# Nanobody variants against a Listeriaceae DUF669 protein

A tryptophan on a strand is the most distinctive residue of this site on the DUF669 domain-containing protein from Listeriaceae. The site also takes in further strands, a helix and a loop bearing lysines. Every statement about binding here rests on computed structures and outcomes, not on experiment.

Target sequence: MYNVDTTKGLNQRVEAGTYEVFINNMSEEALPSGKEFISVDILIRNDVQQPFQDRQFKERLWMKKDGTGYVLALLGSIKKAFGNEGEFNYPSFAEMREDFLRKPFQVKIDWATTKNEATGKEYTNLNFLEVNPTTLSALNHQFTAKQQPREPLNITDNDLPF

Starting nanobody (VHH): QVQLVETGGGLVQPGGSLRLSCTASGYIFRFHAMNWVRQAPGKGLEWLSGIEPFGGSTYYVDSVKGRFTISRDNAKNTLYLQMNSLQPDDTAVYFCARAQYMSEDLDYYDYWGQGTQVTVSS

Backbone model:
Amino acid sequence: MYNVDTTKGLNQRVEAGTYEVFINNMSEEALPSGKEFISVDILIRNDVQQPFQDRQFKERLWMKKDGTGYVLALLGSIKKAFGNEGEFNYPSFAEMREDFLRKPFQVKIDWATTKNEATGKEYTNLNFLEVNPTTLSALNHQFTAKQQPREPLNITDNDLPF
Amino acid sequence: QVQLVETGGGLVQPGGSLRLSCTASGYIFRFHAMNWVRQAPGKGLEWLSGIEPFGGSTYYVDSVKGRFTISRDNAKNTLYLQMNSLQPDDTAVYFCARAQYMSEDLDYYDYWGQGTQVTVSS
């Protein structure tokens, strides 16, 4: 059996809409310029009837200009969408990542295109309009090998032999 | 549709004060860094001040430190610039702008308001 799904085509952008999603991966990255960010991979669940199942889109959470930490406002709204209120502190990136991975929530998104008045360049940006609790708490998404989060490097074993 | 609308400009005497406002719509305001940029007559665009999302850290160009205060009210989707001790050299069109990330480099600015005129003169 061969399945061809136009919502899974190469280079096709996820369309504006409301989607049931989860974070499939988070990783610390940098641009070639050295500007640091957290890449958040958001995956559209395949266990909910919706367009663009299995597609993902990325959001970048930028390091503050003064270097004191990442801007985490989106994660704050996602944590609230999980049903949690208050301030949450994580001793490490890995611990924060584990608290957010594979927990369902809902987003409403669109794409906004603007022209930079100073340079004339055009930008098309992912625009979050809403971050809401999921309508289906049980996550029965069927994962593919491509969708498995990469395991962090093991950095906690300081007794390693050669 | 993203929209940024500045208000609060006008004519003021040297040493006076003004408070600029910028009302945002069409995006989740609290998720994004916001900035003030000005353009003096016959000059290029100059970044003045920025504020990180959610009321985080604030930044200023040296020429306005201590005189200008940036702030935001996320419940009202509004960015502010309190300008004190205004001098003739502060005469400019003042723009509210959103950057992709906090930067003084205007190449990273993706949304702009229409601007509001501030004139400081005797």
């Amino acid at each position: 059996m061969y399945n061809v799904d136009t919502t899974k085509g190469l280079n096709q952008r996820v369309e504006a809409g409301t989607y049931e999603v989860f974070i499939n991966n988070m990783s610390e990255e940098a641009l070639p310029s050295g500007k640091e960010f957290i890449s958040v991979d958001i995956l559209i669940r395949n266990d909910v009837q919706q367009p663009f199942q299995d597609r993902q889109f990325k959001e970048r959470l930028w390091m503050k200009k003064d270097g004191t930490g990442y801007v985490l406002a989106l994660l704050g709204s996602i944590k609230k969408a999980f049903g949690n209120e208050g301030e949450f502190n994580y001793p490490s990136f890995a611990e924060m990542r584990e608290d957010f991975l594979r927990k369902p929530f809902q987003v409403k998104i669109d794409w906004a295109t603007t022209k930079n008045e100073a340079t004339g360049k055009e930008y098309t940006n992912l625009n979050f309009l809403e971050v809401n609790p999921t309508t289906l708490s049980a996550l029965n998404h069927q994962f593919t090998a491509k969708q498995q989060p990469r395991e962090p490097l093991n950095i906690t074993d300081n007794d390693l032999p050669f | 549709q993203v929209q940024l609308v500045e208000t609060g400009g006008g004519l003021v005497q040297p040493g006076g004060s003004l408070r600029l406002s910028c009302t945002a719509s069409g995006y989740i305001f609290r998720f994004h860094a916001m900035n003030w940029v000005r353009q003096a007559p016959g000059k290029g665009l100059e970044w003045l001040s920025g504020i990180e999302p959610f009321g985080g850290s604030t930044y200023y160009v040296d020429s306005v430190k201590g005189r200008f205060t940036i702030s935001r009210d996320n419940a009202k989707n509004t960015l502010y610039l309190q300008m004190n001790s205004l001098q003739p050299d502060d005469t400019a069109v003042y723009f509210c702008a959103r950057a992709q990330y906090m930067s003084e480099d205007l190449d990273y600015y993706d949304y702009w308001g229409q601007g509001t005129q501030v004139t400081v003169s005797s």

Numbering is sequential along each chain and follows no antibody scheme. Each mutant is compared with the reference, the best design up to that point. Edits are always in the binder, whose hypervariable loops are CDR1, CDR2 and CDR3.

## I28D

I28D, in CDR1, ranks far worse than the starting design. The isoleucine rests against target F128 and L129, whereas the mutant cannot be placed reliably on the target. Burying a charge against this hydrophobic patch is probably costly.

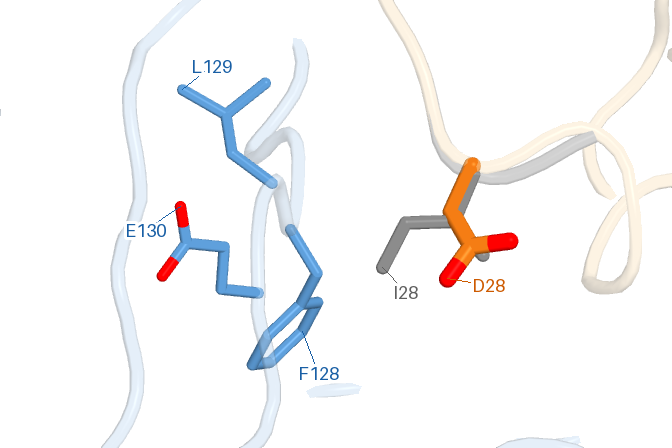
I28D overlaid on the reference pose, with the old side chain gray, the new one orange and target F128, L129 and E130 blue. Throughout, dashed lines are the polar contacts of just the one model drawn; the text follows the consensus of the predictions, so the two can differ.

## D107E

The CDR3 edit D107E is expected to enhance affinity and is carried forward. The residue keeps its backbone hydrogen bond to target Y123 and adds one to target N116. Since the charge is unchanged, the longer side chain may help by letting the loop settle against these strands.

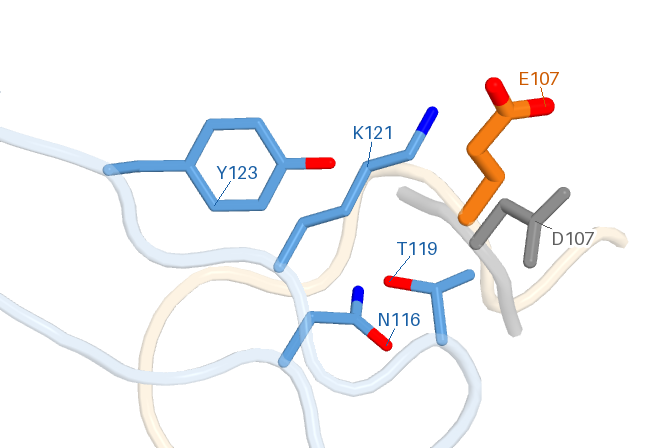
D107E with target N116, T119, K121 and Y123.

## M102F

M102F, also in CDR3, is a far poorer predicted binder. The methionine lies against target K65, and no dependable complex emerges with phenylalanine. A rigid ring may not fit where a flexible chain can follow the lysine.

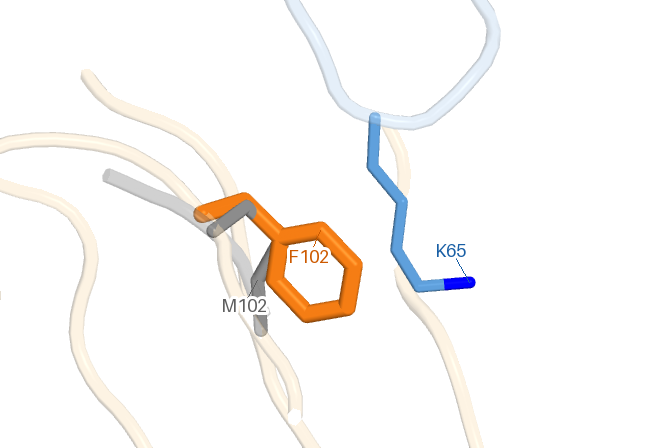
M102F on the reference pose, beside target K65.

## Y101S

Y101S is predicted to weaken binding greatly. This CDR3 tyrosine contacts target K35 and W62, the site's tryptophan, while the mutant's placement is uncertain. Serine is presumably too small to replace the ring's packing.

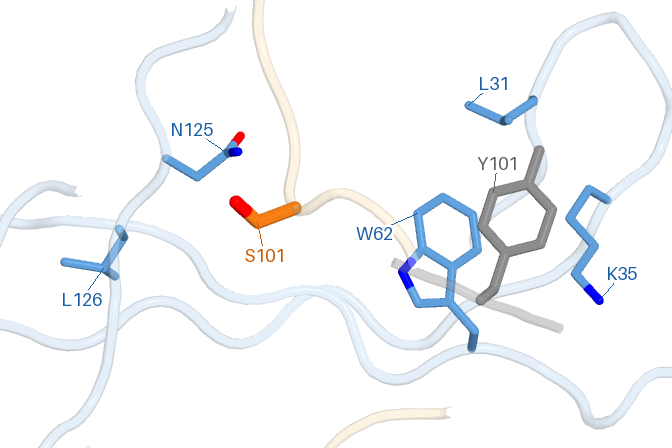
Y101S on the reference pose, near target L31, K35 and W62.

## Y59Q

With Y59Q in CDR2, the design ranks much worse. The tyrosine leans on target K65, and the glutamine mutant has no well-defined binding mode. A flat ring likely suits the hydrocarbon part of the lysine better than a flexible amide does.

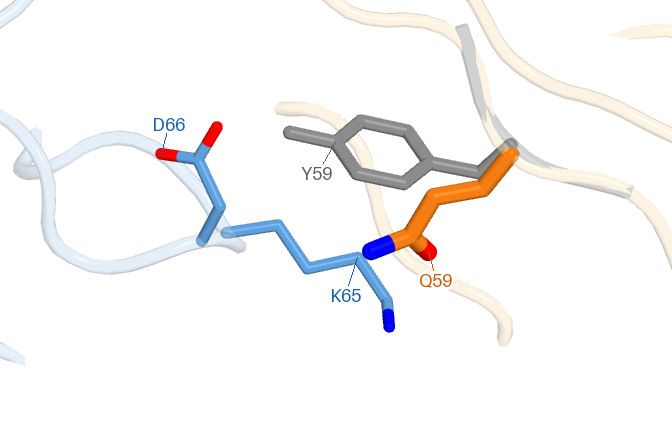
Y59Q on the reference pose, with target K65 and D66.

## Y109L

Y109L, in CDR3, leaves predicted binding about the same and is not kept. Both residues hydrogen-bond to target N116 through the backbone, which may explain the tolerance. Binder D110 loses its backbone hydrogen bond to target T114 with no evident net cost.

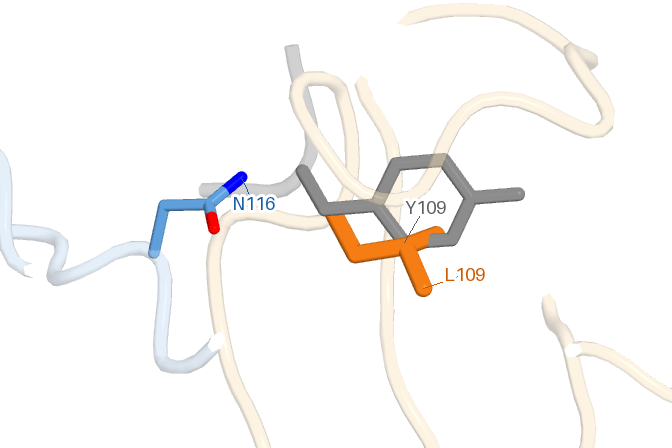
Y109L beside target N116.

## I28M

I28M is expected to reduce affinity. Methionine retains the CDR1 contacts with target F128 and L129 and also reaches E130 and V131, so wider contact does not ensure a better design. The stiffer, branched isoleucine may simply fit this strand better.

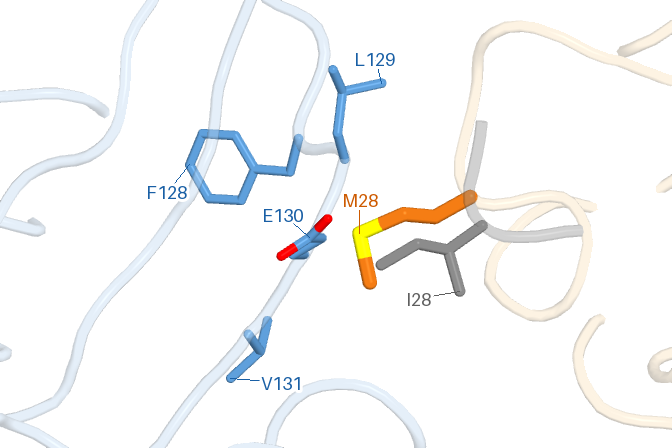
I28M with target F128, L129, E130 and V131.

## Y111K

The CDR3 mutant Y111K is predicted to bind far more weakly. The tyrosine covers target A112 and T114 and hydrogen-bonds to the A112 backbone. Lysine yields no credible docking, perhaps because it cannot supply a flat surface with a hydroxyl at its edge.

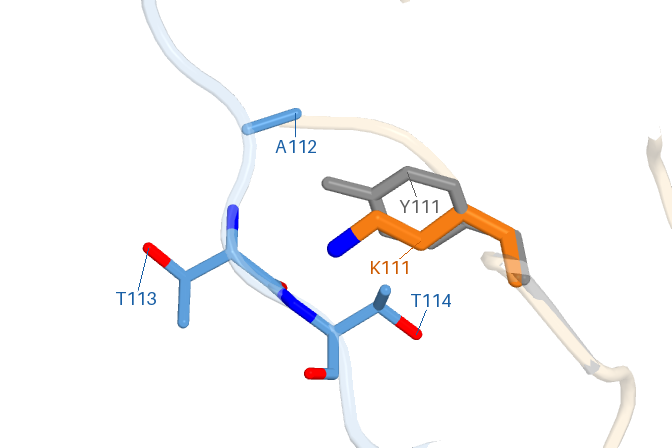
Y111K on the reference pose, with target A112, T113 and T114.

## L106K

L106K, in CDR3, ranks far below the reference. The leucine touches target A118 while its backbone hydrogen-bonds to target N116. The mutant has no settled position, suggesting that a long, charged chain is unsuited to this small nonpolar contact.

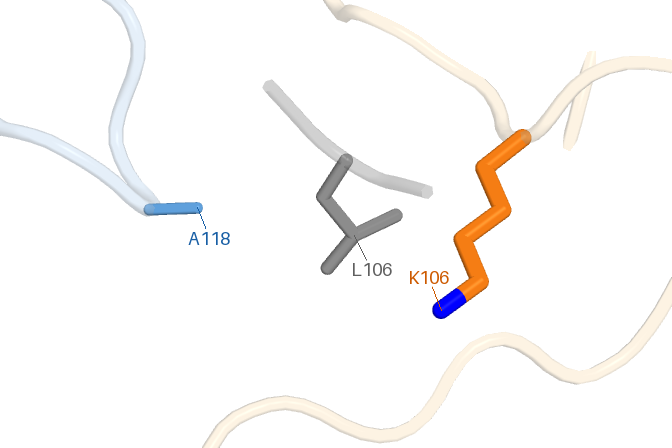
L106K on the reference pose, beside target A118.

## G55D

G55D, in CDR2, gives a better predicted binder, and D107E/G55D becomes the reference. Neither glycine nor aspartate holds a steady contact with the target, and binder D110 loses its backbone hydrogen bond to target T114. The contacts do not explain the gain.

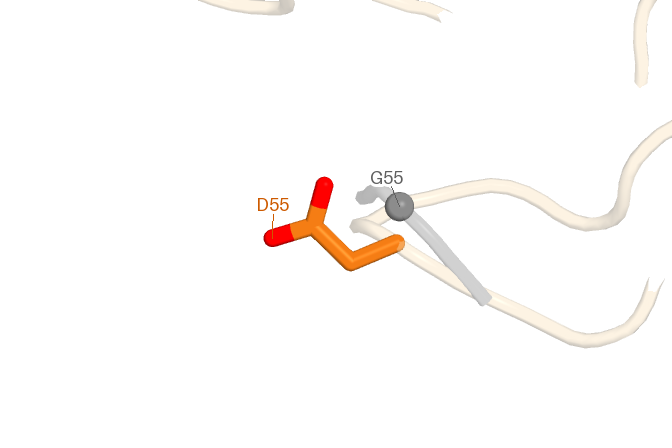
G55D, with no target residue near enough to draw.

## I28L

I28L is predicted to weaken binding. Leucine still meets target F128 and L129, but contacts shift elsewhere. Binder V2 gains packing with target A112, and binder Y101 with target L31. Meanwhile, binder Y59 loses its packing and hydrogen bond with target D66, and binder Y111 its hydrogen bond to the target A112 backbone. Moving the side chain's branch point may nudge the whole nanobody.

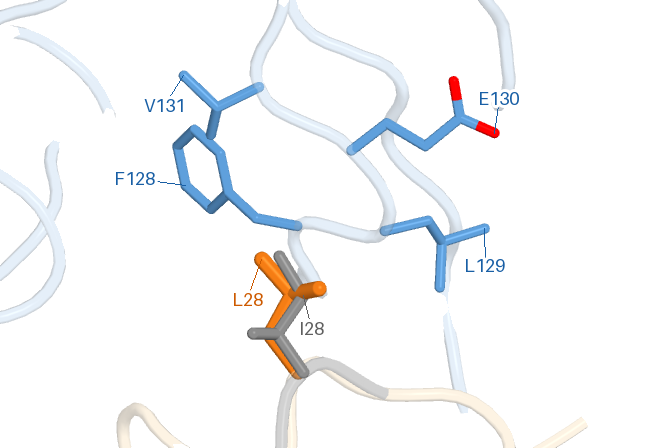
I28L with target F128, L129, E130 and V131.

## L106N

L106N makes a much poorer predicted binder. Leucine's contacts with target N116 and A118 give way to an unreliable complex. Asparagine is neutral and close to leucine in size, so this result and L106K together point to a need for hydrophobicity.

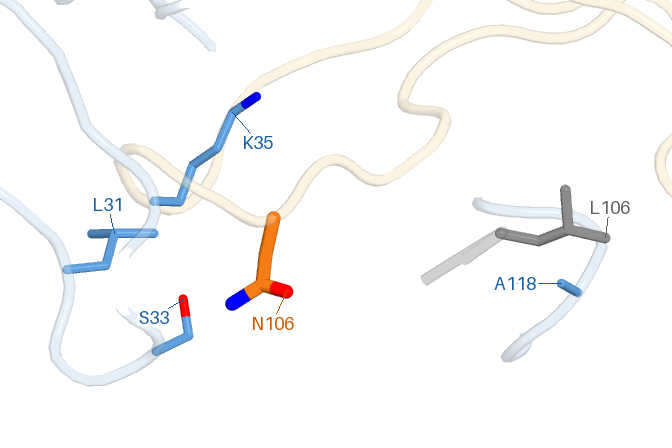
L106N on the reference pose, with target L31, S33, K35 and A118.

## E52D

The CDR2 edit E52D ranks worse. Aspartate stays against target K64 but loses glutamate's hydrogen bond to the backbone of target K65. Being one methylene shorter, it probably cannot reach.

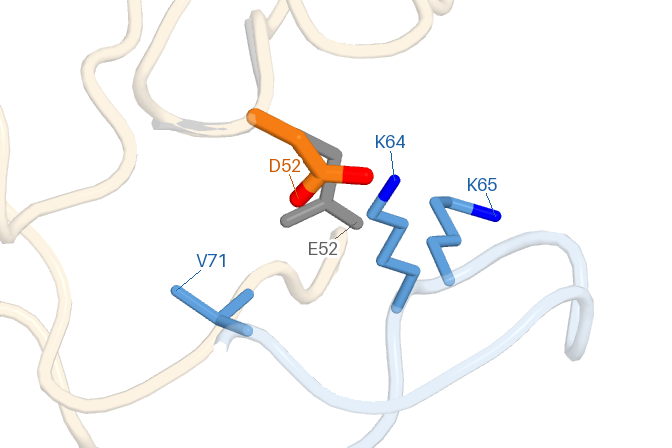
E52D with target K64, K65 and V71.

## Y59P

Y59P is expected to reduce affinity sharply. In the current reference, the tyrosine lies along target K65 and D66 and hydrogen-bonds to the D66 backbone. The mutant cannot be positioned with confidence; proline removes the aromatic surface and may also distort the binder's backbone.

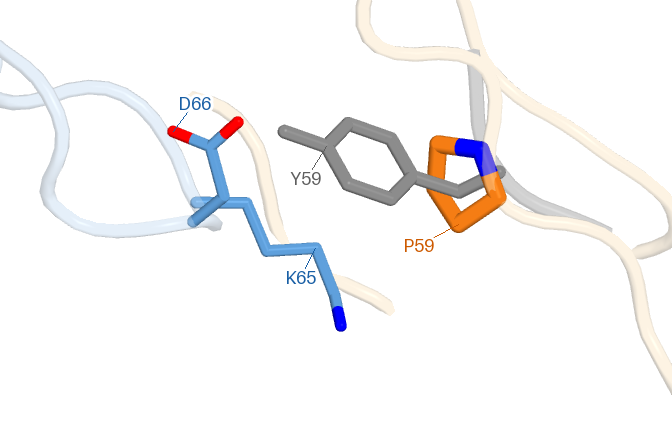
Y59P on the reference pose, with target K65 and D66.

## E52N

With E52N, the nanobody is predicted to bind much more weakly. Glutamate engages target K64 and K65, whereas asparagine gives no trustworthy arrangement. Because the similarly sized aspartate costs less, negative charge seems to matter beside these lysines, in addition to length.

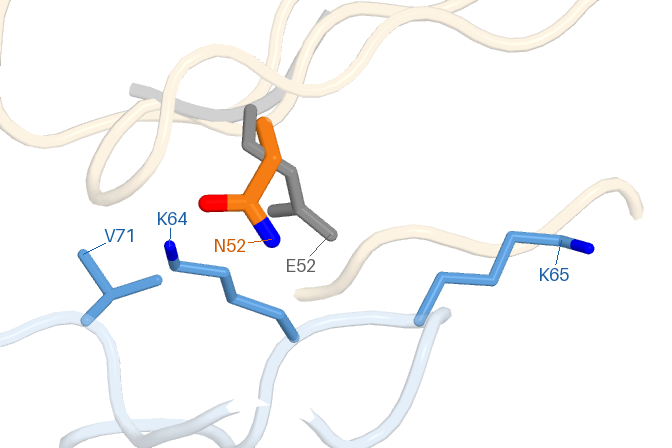
E52N on the reference pose, with target K64, K65 and V71.

## Y101K

Y101K ranks far worse. The ring that meets target K35 and W62 is gone, and the mutant's orientation is unresolved. As with serine, lost aromatic packing is a likely cause, and repulsion from target K35 may add to it.

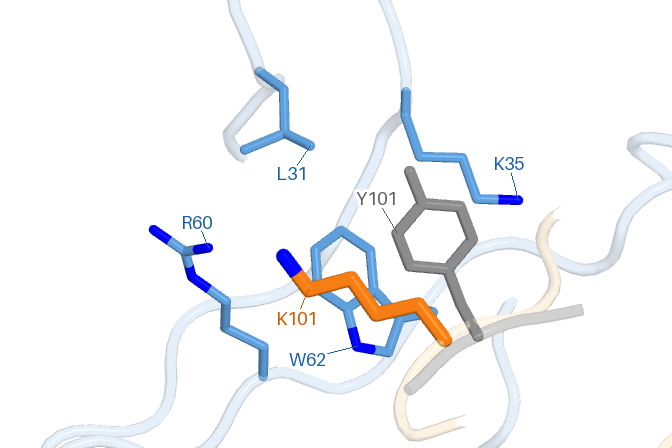
Y101K on the reference pose, with target L31, K35, R60 and W62.

## F54E

F54E, in CDR2, is predicted to strengthen binding greatly and joins the reference. Phenylalanine has no lasting target contact, while glutamate nestles against target V71, L72 and A73 and hydrogen-bonds to the backbone of L72 and A73. A target helix begins here, so the carboxylate plausibly caps its exposed amide groups.

Elsewhere, binder Y27 gains packing with target N127, and binder I28 forms a backbone-to-backbone hydrogen bond with target F128. The design improves even though binder G26 loses its hydrogen bond to target N127, binder Y59 releases target D66, and binder D55 comes near the like charge of that aspartate.

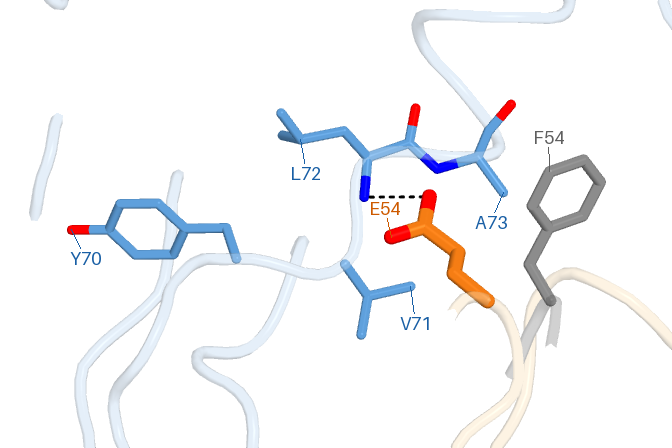
F54E with target Y70, V71, L72 and A73.

## Y59K

Y59K is a far poorer predicted binder. The tyrosine still lies against target K65, and the mutant finds no convincing fit. Charge repulsion may contribute, but glutamine and proline also fare badly here, making loss of the ring the likelier shared cause.

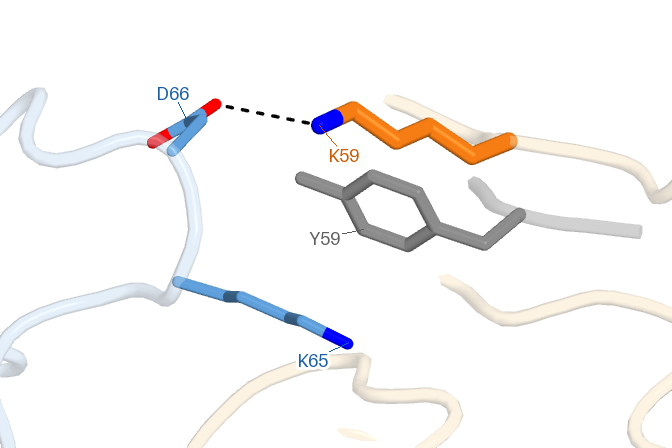
Y59K on the reference pose, with target K65 and D66.

## The resulting design and the target's preferences

The best design is F54E/G55D/D107E, which ranks far better than the start.

Final sequence: QVQLVETGGGLVQPGGSLRLSCTASGYIFRFHAMNWVRQAPGKGLEWLSGIEPEDGSTYYVDSVKGRFTISRDNAKNTLYLQMNSLQPDDTAVYFCARAQYMSEDLEYYDYWGQGTQVTVSS

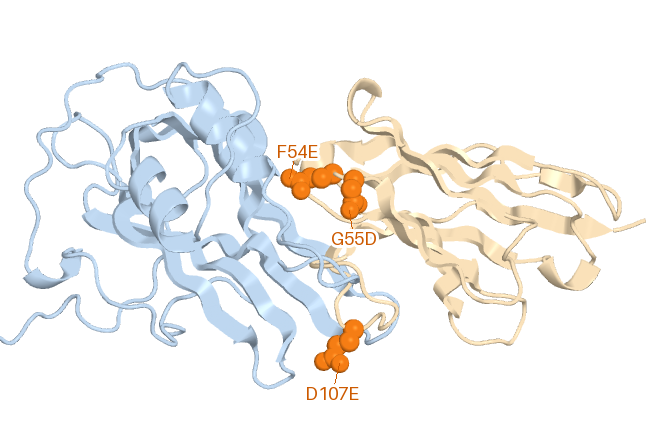
The whole complex, with the target pale blue, the binder pale orange and the side chains of F54E/G55D/D107E as orange spheres.

Its interface is predicted with confidence. In this model, binder D55 forms a salt bridge with target K64, a contact absent when that edit first enters. Binder E107 keeps its backbone bond to target N116 and touches target T119. Binder R30 and F31 meet the target helix, and binder E104 pairs with target K65, although no mutant tests these positions.

In CDR2, the predictions favor acidic side chains: glutamate at 54 for the start of the target helix, glutamate at 52 for the loop bearing target K64 and K65, and aspartate at 55. For packing, they favor binder I28 on target F128 and L129, flexible M102 on target K65, and hydrophobic L106 on target A118. They also favor tyrosines at binder positions 59, 101 and 111, facing target K65, W62 and A112 respectively. Where the binder's backbone makes the hydrogen bonds, glutamate outranks aspartate at 107, and position 109 accepts tyrosine or leucine.

The predictions disfavor removing the rings at binder positions 59, 101 and 111, putting charge at 28 or polarity at 106, placing phenylalanine at 102, and shortening or neutralizing E52. Even conservative replacements of binder I28 lower expected affinity, suggesting that this target needs a matching shape as well as matching chemistry.